Designing a nanobody against cytidine deaminase

Target, cytidine deaminase: MDNIELLRLAEDARQHSYAPYSGFRVGAALLTKSGKVYTGCNIECASLGGTNCAERTAIFKAISEGDKDIYKIAIASDNSENNEQTYPCGICRQVIIEFGSDIKIITGYTKGEVFEHSIKDLLPNYFSGNDLK

Starting nanobody, numbered sequentially along the chain: EVQLVESGGGLVQAGGSLRLSCAASGFTNSKPYWTWYRQAPGKEREWVAAIDPDGDIRYADSVKGRFTISRDNSKNTVYLQMNSLKPEDTAVYYCNVLGPIRPHVYQLYWGQGTQVTVSS

In silico complex, binder last:
Amino acid sequence: MDNIELLRLAEDARQHSYAPYSGFRVGAALLTKSGKVYTGCNIECASLGGTNCAERTAIFKAISEGDKDIYKIAIASDNSENNEQTYPCGICRQVIIEFGSDIKIITGYTKGEVFEHSIKDLLPNYFSGNDLK
Amino acid sequence: EVQLVESGGGLVQAGGSLRLSCAASGFTNSKPYWTWYRQAPGKEREWVAAIDPDGDIRYADSVKGRFTISRDNSKNTVYLQMNSLKPEDTAVYYCNVLGPIRPHVYQLYWGQGTQVTVSS
Repeated sequence: MDNIELLRLAEDARQHSYAPYSGFRVGAALLTKSGKVYTGCNIECASLGGTNCAERTAIFKAISEGDKDIYKIAIASDNSENNEQTYPCGICRQVIIEFGSDIKIITGYTKGEVFEHSIKDLLPNYFSGNDLK
Repeated sequence: EVQLVESGGGLVQAGGSLRLSCAASGFTNSKPYWTWYRQAPGKEREWVAAIDPDGDIRYADSVKGRFTISRDNSKNTVYLQMNSLKPEDTAVYYCNVLGPIRPHVYQLYWGQGTQVTVSS
């Protein structure tokens, strides 16, 4: 799976966003080691703490189907078309790393530059289940 | 069951050409993502070329200008025209296809590979 192909699925997933409060669309595409891709988009709530980001939408879909071995997550937003990278927020970084510290994060724009990051570089010294023991 | 079968591999002298084909059976998606990979002995599999549903094409720097990807969606087939072949192009070439299996979920399918050997 080319990182560009995964990012294109994330770019296209934005069209399903529910963002009446911000008007800002985000899409995500999650590749599992089983060879499946799950797409998601941001889903806003008037109580803003209830808003769900695109990457969590994709993660919850995969996990709820029992497909838990996540390999890569691509994230795209309306700003991606300006060659701006769209990074996961701090909450989403913590949720992503719960499922593996080796997960790759793909950012950029399919008609521009495409970047690959490791989730552990985005969230160093992260809180884990070992901290709860 | 979806099956991909690569063909067109073989032995060729350096500077020669080969055309690979990859046909998918049991696959009815009209918006596939096609990708070619290759794996040389003792090396990890590397990405070579891709074509998305909108016809956007990308190549690895090592093959750009020498290889051409194309497709025929009516035949569920992707092609790789390989020109100006070099000994370092020697590898098993794999295709894959990505297509939707239900709303918001996609599946990768892999072929078995075809051997390309370029002699000096």

All structures and binding outcomes here are computed, not measured.

Problem: How does A50T+N96I, in CDR2 and CDR3, compare with the starting design, our first incumbent?

Solution: Predicted affinity falls sharply, and the candidate cannot be placed reliably. A50 only grazes target D2 and E5, and N96 target M1. The branched replacements may crowd these spots.

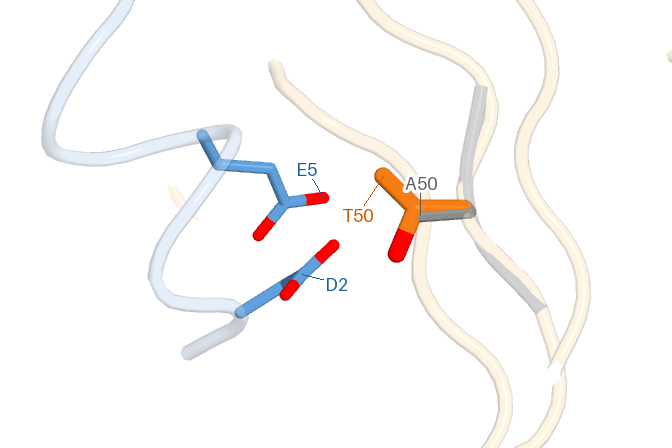
A50T near target D2 and E5, overlaid on the earlier pose, with the old side chain gray, the new one orange and target residues blue. Here and below, any dashes link polar atoms that lie close in one sampled model; some don't hold up in repeat predictions, and the text doesn't count them.

Problem: What does Y33F+L98D+R102K do to CDR1 and CDR3?

Solution: The calculation strongly disfavors it and finds no dependable pose. In the incumbent, Y33 lies against target E5 and L9, L98 meets target M1, and R102 forms a salt bridge with target E65. Placing charged aspartate beside oily methionine is one plausible cost.

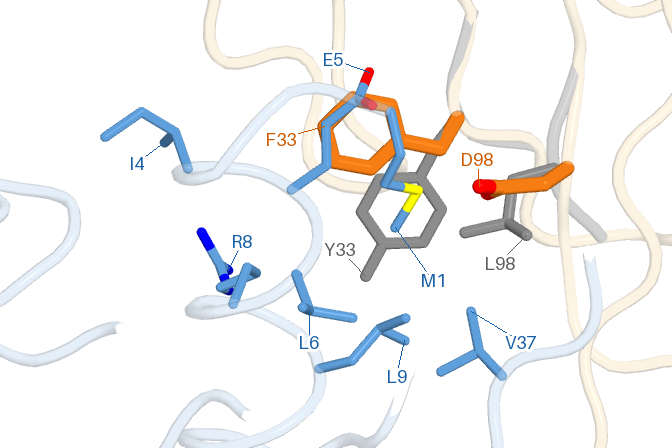
Y33F+L98D, overlaid on the earlier pose, near target M1, E5 and L9.

Problem: How does D52Q+Q107V fare?

Solution: Computed binding drops steeply, leaving the pose uncertain. Glutamine lacks the charge with which D52 pairs with target R8. Valine's side chain cannot make Q107's hydrogen bonds to target K36 and the G35 backbone.

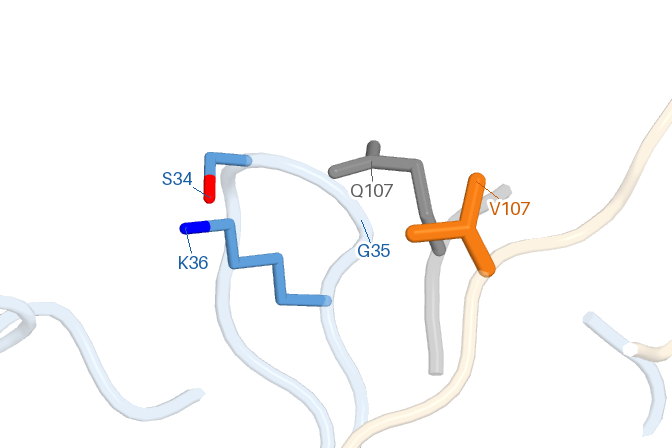
Q107V beside target G35 and K36.

Problem: What follows from L98I+I101F+Y106R, all in CDR3?

Solution: It is expected to reduce affinity greatly, and no clear pose emerges. Besides reshaping L98 at target M1 and I101 at target K36, it replaces Y106, which rests against target L9, V37 and T39 and bonds backbone to backbone with V37. Arginine probably suits that largely nonpolar patch poorly.

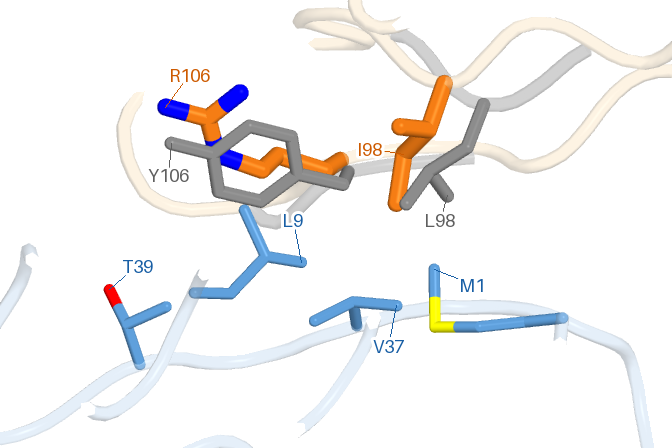
Y106R+L98I near target M1, L9, V37 and T39.

Problem: Where does D54Q+L98R+L108I lead?

Solution: Predicted affinity falls a long way, with no trustworthy placement. D54 has no steady contact here, but both leucines touch target M1, and L108 shares a backbone hydrogen bond with target G35. New charge or altered branching could disturb this cluster.

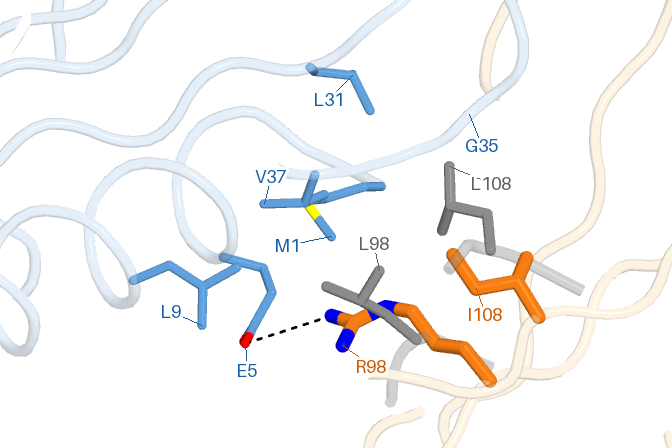
L108I+L98R near target M1 and G35.

Problem: What happens with D52Q+I101Q+V105Q?

Solution: This candidate is heavily disfavored, and its computed position is unreliable. It removes the charge facing target R8 and puts polar amides where I101 and V105 offer hydrocarbon to target K36 and Y38. Any of these could matter.

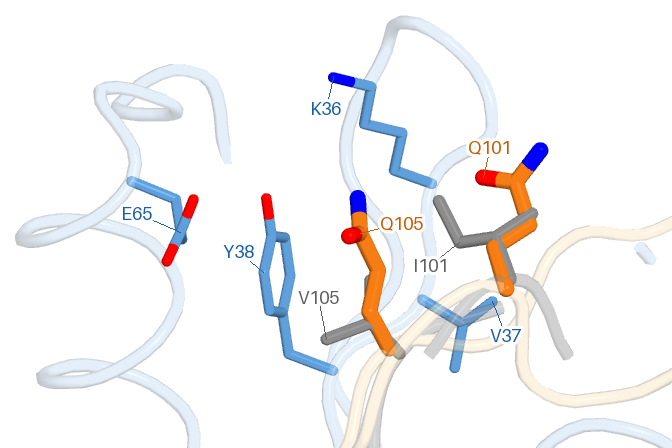
V105Q+I101Q beside target K36 and Y38.

Problem: How does CDR3 respond to I101T+V105P+Y106P?

Solution: Computed binding goes far down, without a settled pose. The original residues line target K36 through T39. Proline lacks a backbone NH and restricts the chain's shape, so it likely disrupts the pairing of position 106 with target V37.

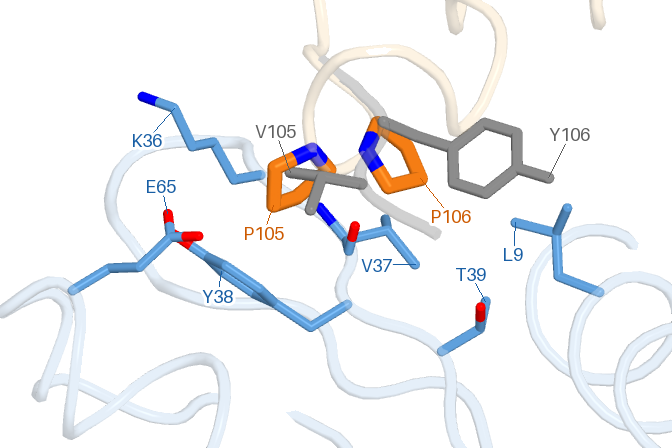
Y106P+V105P, overlaid on the earlier pose, near target V37, Y38 and T39.

Problem: What is the effect of D52Y+Q107E?

Solution: Predicted affinity rises, and this becomes the incumbent. Y52 gives up the salt bridge to target R8 but lies against R8 and E5, hydrogen bonding to the latter. Binder Y33 gains a hydrogen bond to target D12. E107 loses glutamine's hydrogen bonds and only brushes target G35, so the new helix contacts may explain the gain, though neither substitution is tested alone.

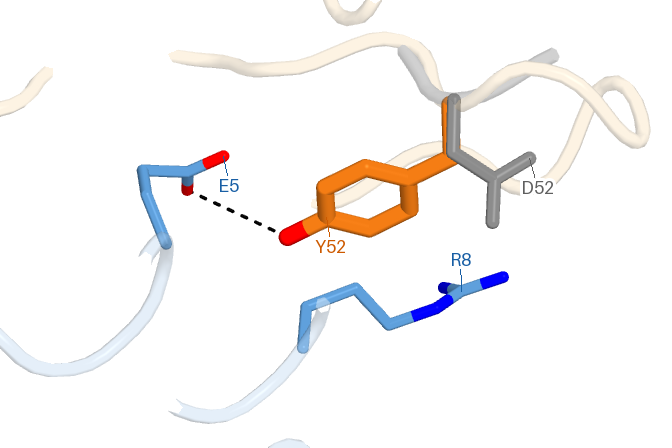
D52Y at target E5 and R8, with the old binder overlaid on the new pose.

Problem: What does Y52F+I101T+Y106D bring?

Solution: A large fall in predicted affinity follows, and the pose is unresolved. F52 lacks the hydroxyl for bonding to target E5, T101 offers target K36 less hydrocarbon, and D106 replaces the ring beside target L9 and T39 with a charge.

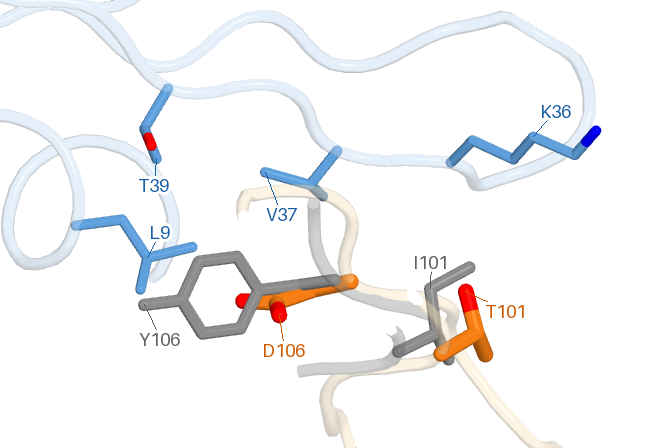
Y106D+I101T near target L9, K36 and T39.

Problem: How is R102N+Y106S+E107I judged?

Solution: The calculation disfavors it by a wide margin and cannot place it securely. E107 has little contact to lose. The likelier costs are R102's salt bridge to target E65 and Y106's broad surface against target L9 and T39.

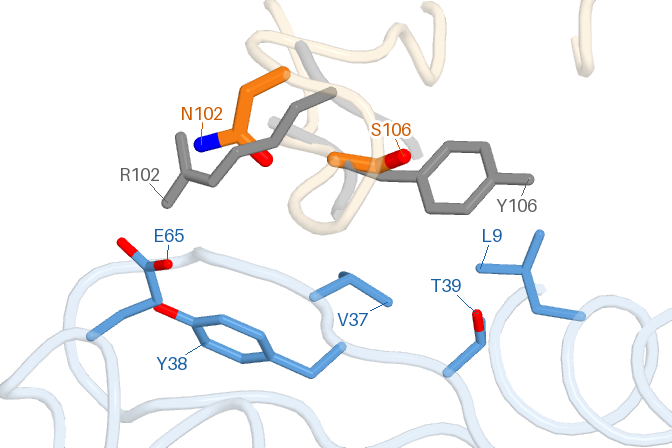
Y106S+R102N near target L9, T39 and E65.

Problem: What comes of R102K+H104S+V105Y?

Solution: Computed binding goes down sharply. K102 keeps the charge yet scarcely reaches target E65. H104 nestles against target H16 and K61 and pairs with the T39 backbone, whereas S104 makes only glancing contacts. Y105 adds target K36 to its Y38 contact, but binder L108 loses target G35, suggesting that the loop has loosened.

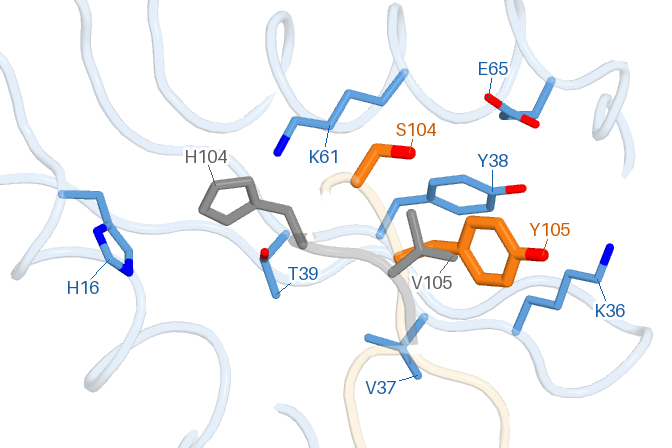
H104S+V105Y near target H16, K36, Y38, T39 and K61.

Problem: What about R58F+R102I+L108V?

Solution: Affinity is expected to be much lower, and no convincing pose appears. The side chains that hydrogen bond to the target T110 backbone (R58) and pair with target E65 (R102) both become nonpolar. Shorter V108 may also reach target M1 less well.

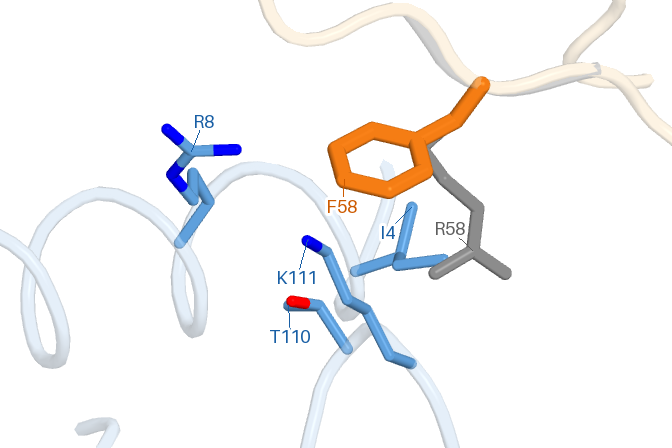
R58F, overlaid on the earlier pose, near target I4, R8 and T110.

Problem: How does K31I+P32V+Y52D, in CDR1 and CDR2, perform?

Solution: Predicted affinity rises greatly, making it the incumbent. D52 regains its salt bridge to target R8, binder Y33 shifts onto target E5 and R8, and binder Y37 hydrogen bonds to the target M1 backbone. Position 31 still has no steady contact, and V32 just skims target L9. Since leaving aspartate was part of an earlier gain, the reversal alone is a doubtful explanation. CDR1 may be reshaped, but the contacts cannot settle this.

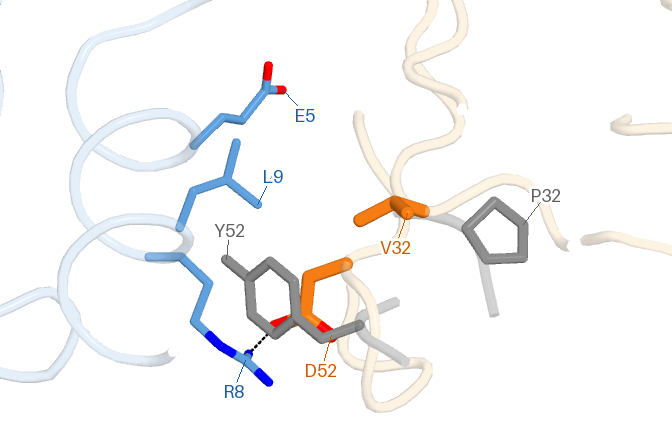
Y52D+P32V near target E5, R8 and L9.

Problem: What results from Y33S+D54R+I101L?

Solution: The calculation disfavors it. S33 trades ring contacts with target E5 and R8 for a hydrogen bond to E5, while binder T35, W47 and R58 lose their bonds to E5. D54, which pairs with target R8 in this incumbent, becomes an arginine that bridges to target D12 but brings like charge close to R8. L101 keeps the target K36 contact.

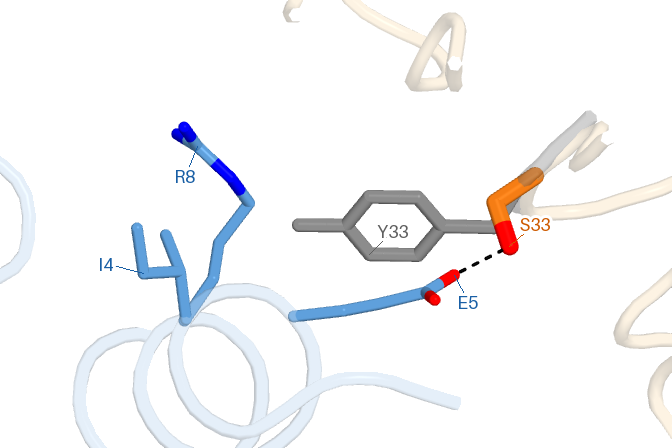
Y33S beside target I4, E5 and R8.

Problem: How does CDR2 take D54R+D56E?

Solution: Computed binding goes down. R54 again swaps target R8 for D12 as its salt-bridge partner, staying close to R8's positive charge. E56 bridges to target R8 and K111, where D56 has no steady contact. However, binder R58 loses target E5, I101 loses target K36, and R102 approaches that lysine's like charge, which may outweigh the gains.

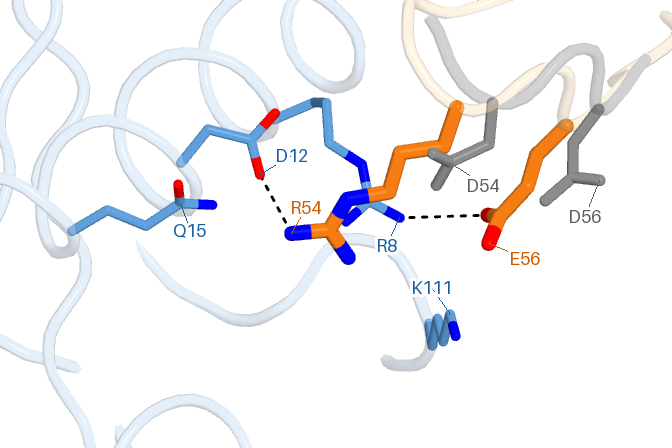
D54R+D56E near target R8, D12 and K111.

Problem: What does R58W+Y106W+L108Y do?

Solution: It is expected to reduce affinity severely. W58 moves to target T110, abandoning arginine's salt bridges to target D2 and E5. W106 keeps the backbone bond to target V37 and exchanges T39 for L9. Y108 reaches target L31 but loses M1 and G35. The extra bulk seems a poor substitute for these anchors.

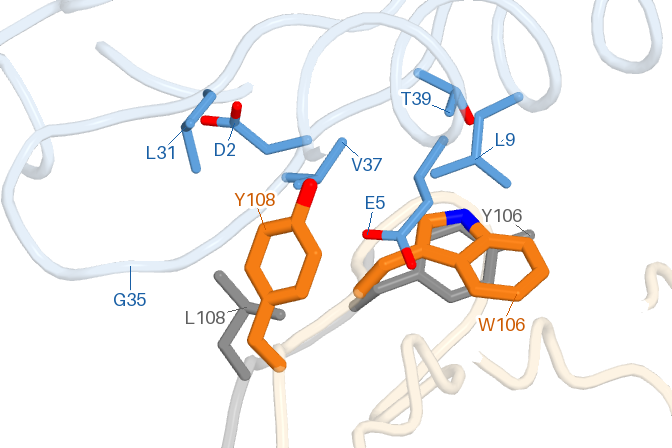
Y106W+L108Y near target L9, L31, G35 and V37.

Problem: How does Y33S+P53D+D54R turn out?

Solution: Predicted affinity rises, and it becomes the incumbent. As with Y33S+D54R+I101L, S33 hydrogen bonds to target E5, R54 bridges to target D12, and binder T35, W47 and R58 lose their E5 bonds. Here, though, D53 turns proline's simple contact with target R8 into a salt bridge, plausibly offsetting R54's nearby positive charge. I101 is also retained, so P53D is not isolated.

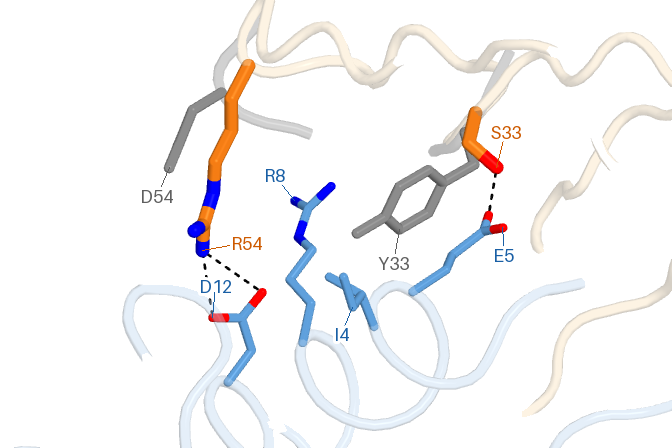
Y33S+D54R near target E5, R8 and D12.

This last candidate is the best overall, with a confidently modelled interface and far higher predicted affinity than the start. It carries K31I+P32V+Y33S+P53D+D54R+Q107E.

Final sequence: EVQLVESGGGLVQAGGSLRLSCAASGFTNSIVSWTWYRQAPGKEREWVAAIDDRGDIRYADSVKGRFTISRDNSKNTVYLQMNSLKPEDTAVYYCNVLGPIRPHVYELYWGQGTQVTVSS

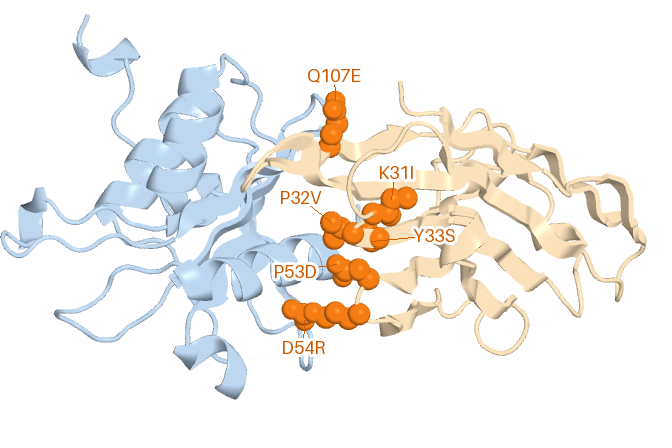
The final complex, with the target pale blue, the binder pale orange and side chains that differ from the start as orange spheres.

The predictions favor a binder that matches the charges on the target's first helix: acidic D52 and D53 for target R8, basic R54 for target D12, R58 for target D2, and a hydrogen bond donor at 33 for target E5. Arginine at 54 is favored only alongside D53. At the target's N-terminus, binder L98 and L108 supply nonpolar contact with M1, binder Y37 bonds to its backbone, and W47 rests against target D2.

Along target G35 through T39, they favor keeping the backbone pairing of H104, Y106 and L108, with nonpolar I101 and V105 against target K36 and Y38, and R102 reaching target E65. Disfavored candidates include those with charge at 98 or 106, proline in the paired stretch, or replacements for R58, R102 or L108. Because substitutions always come in groups, these are patterns to avoid rather than verdicts on single residues.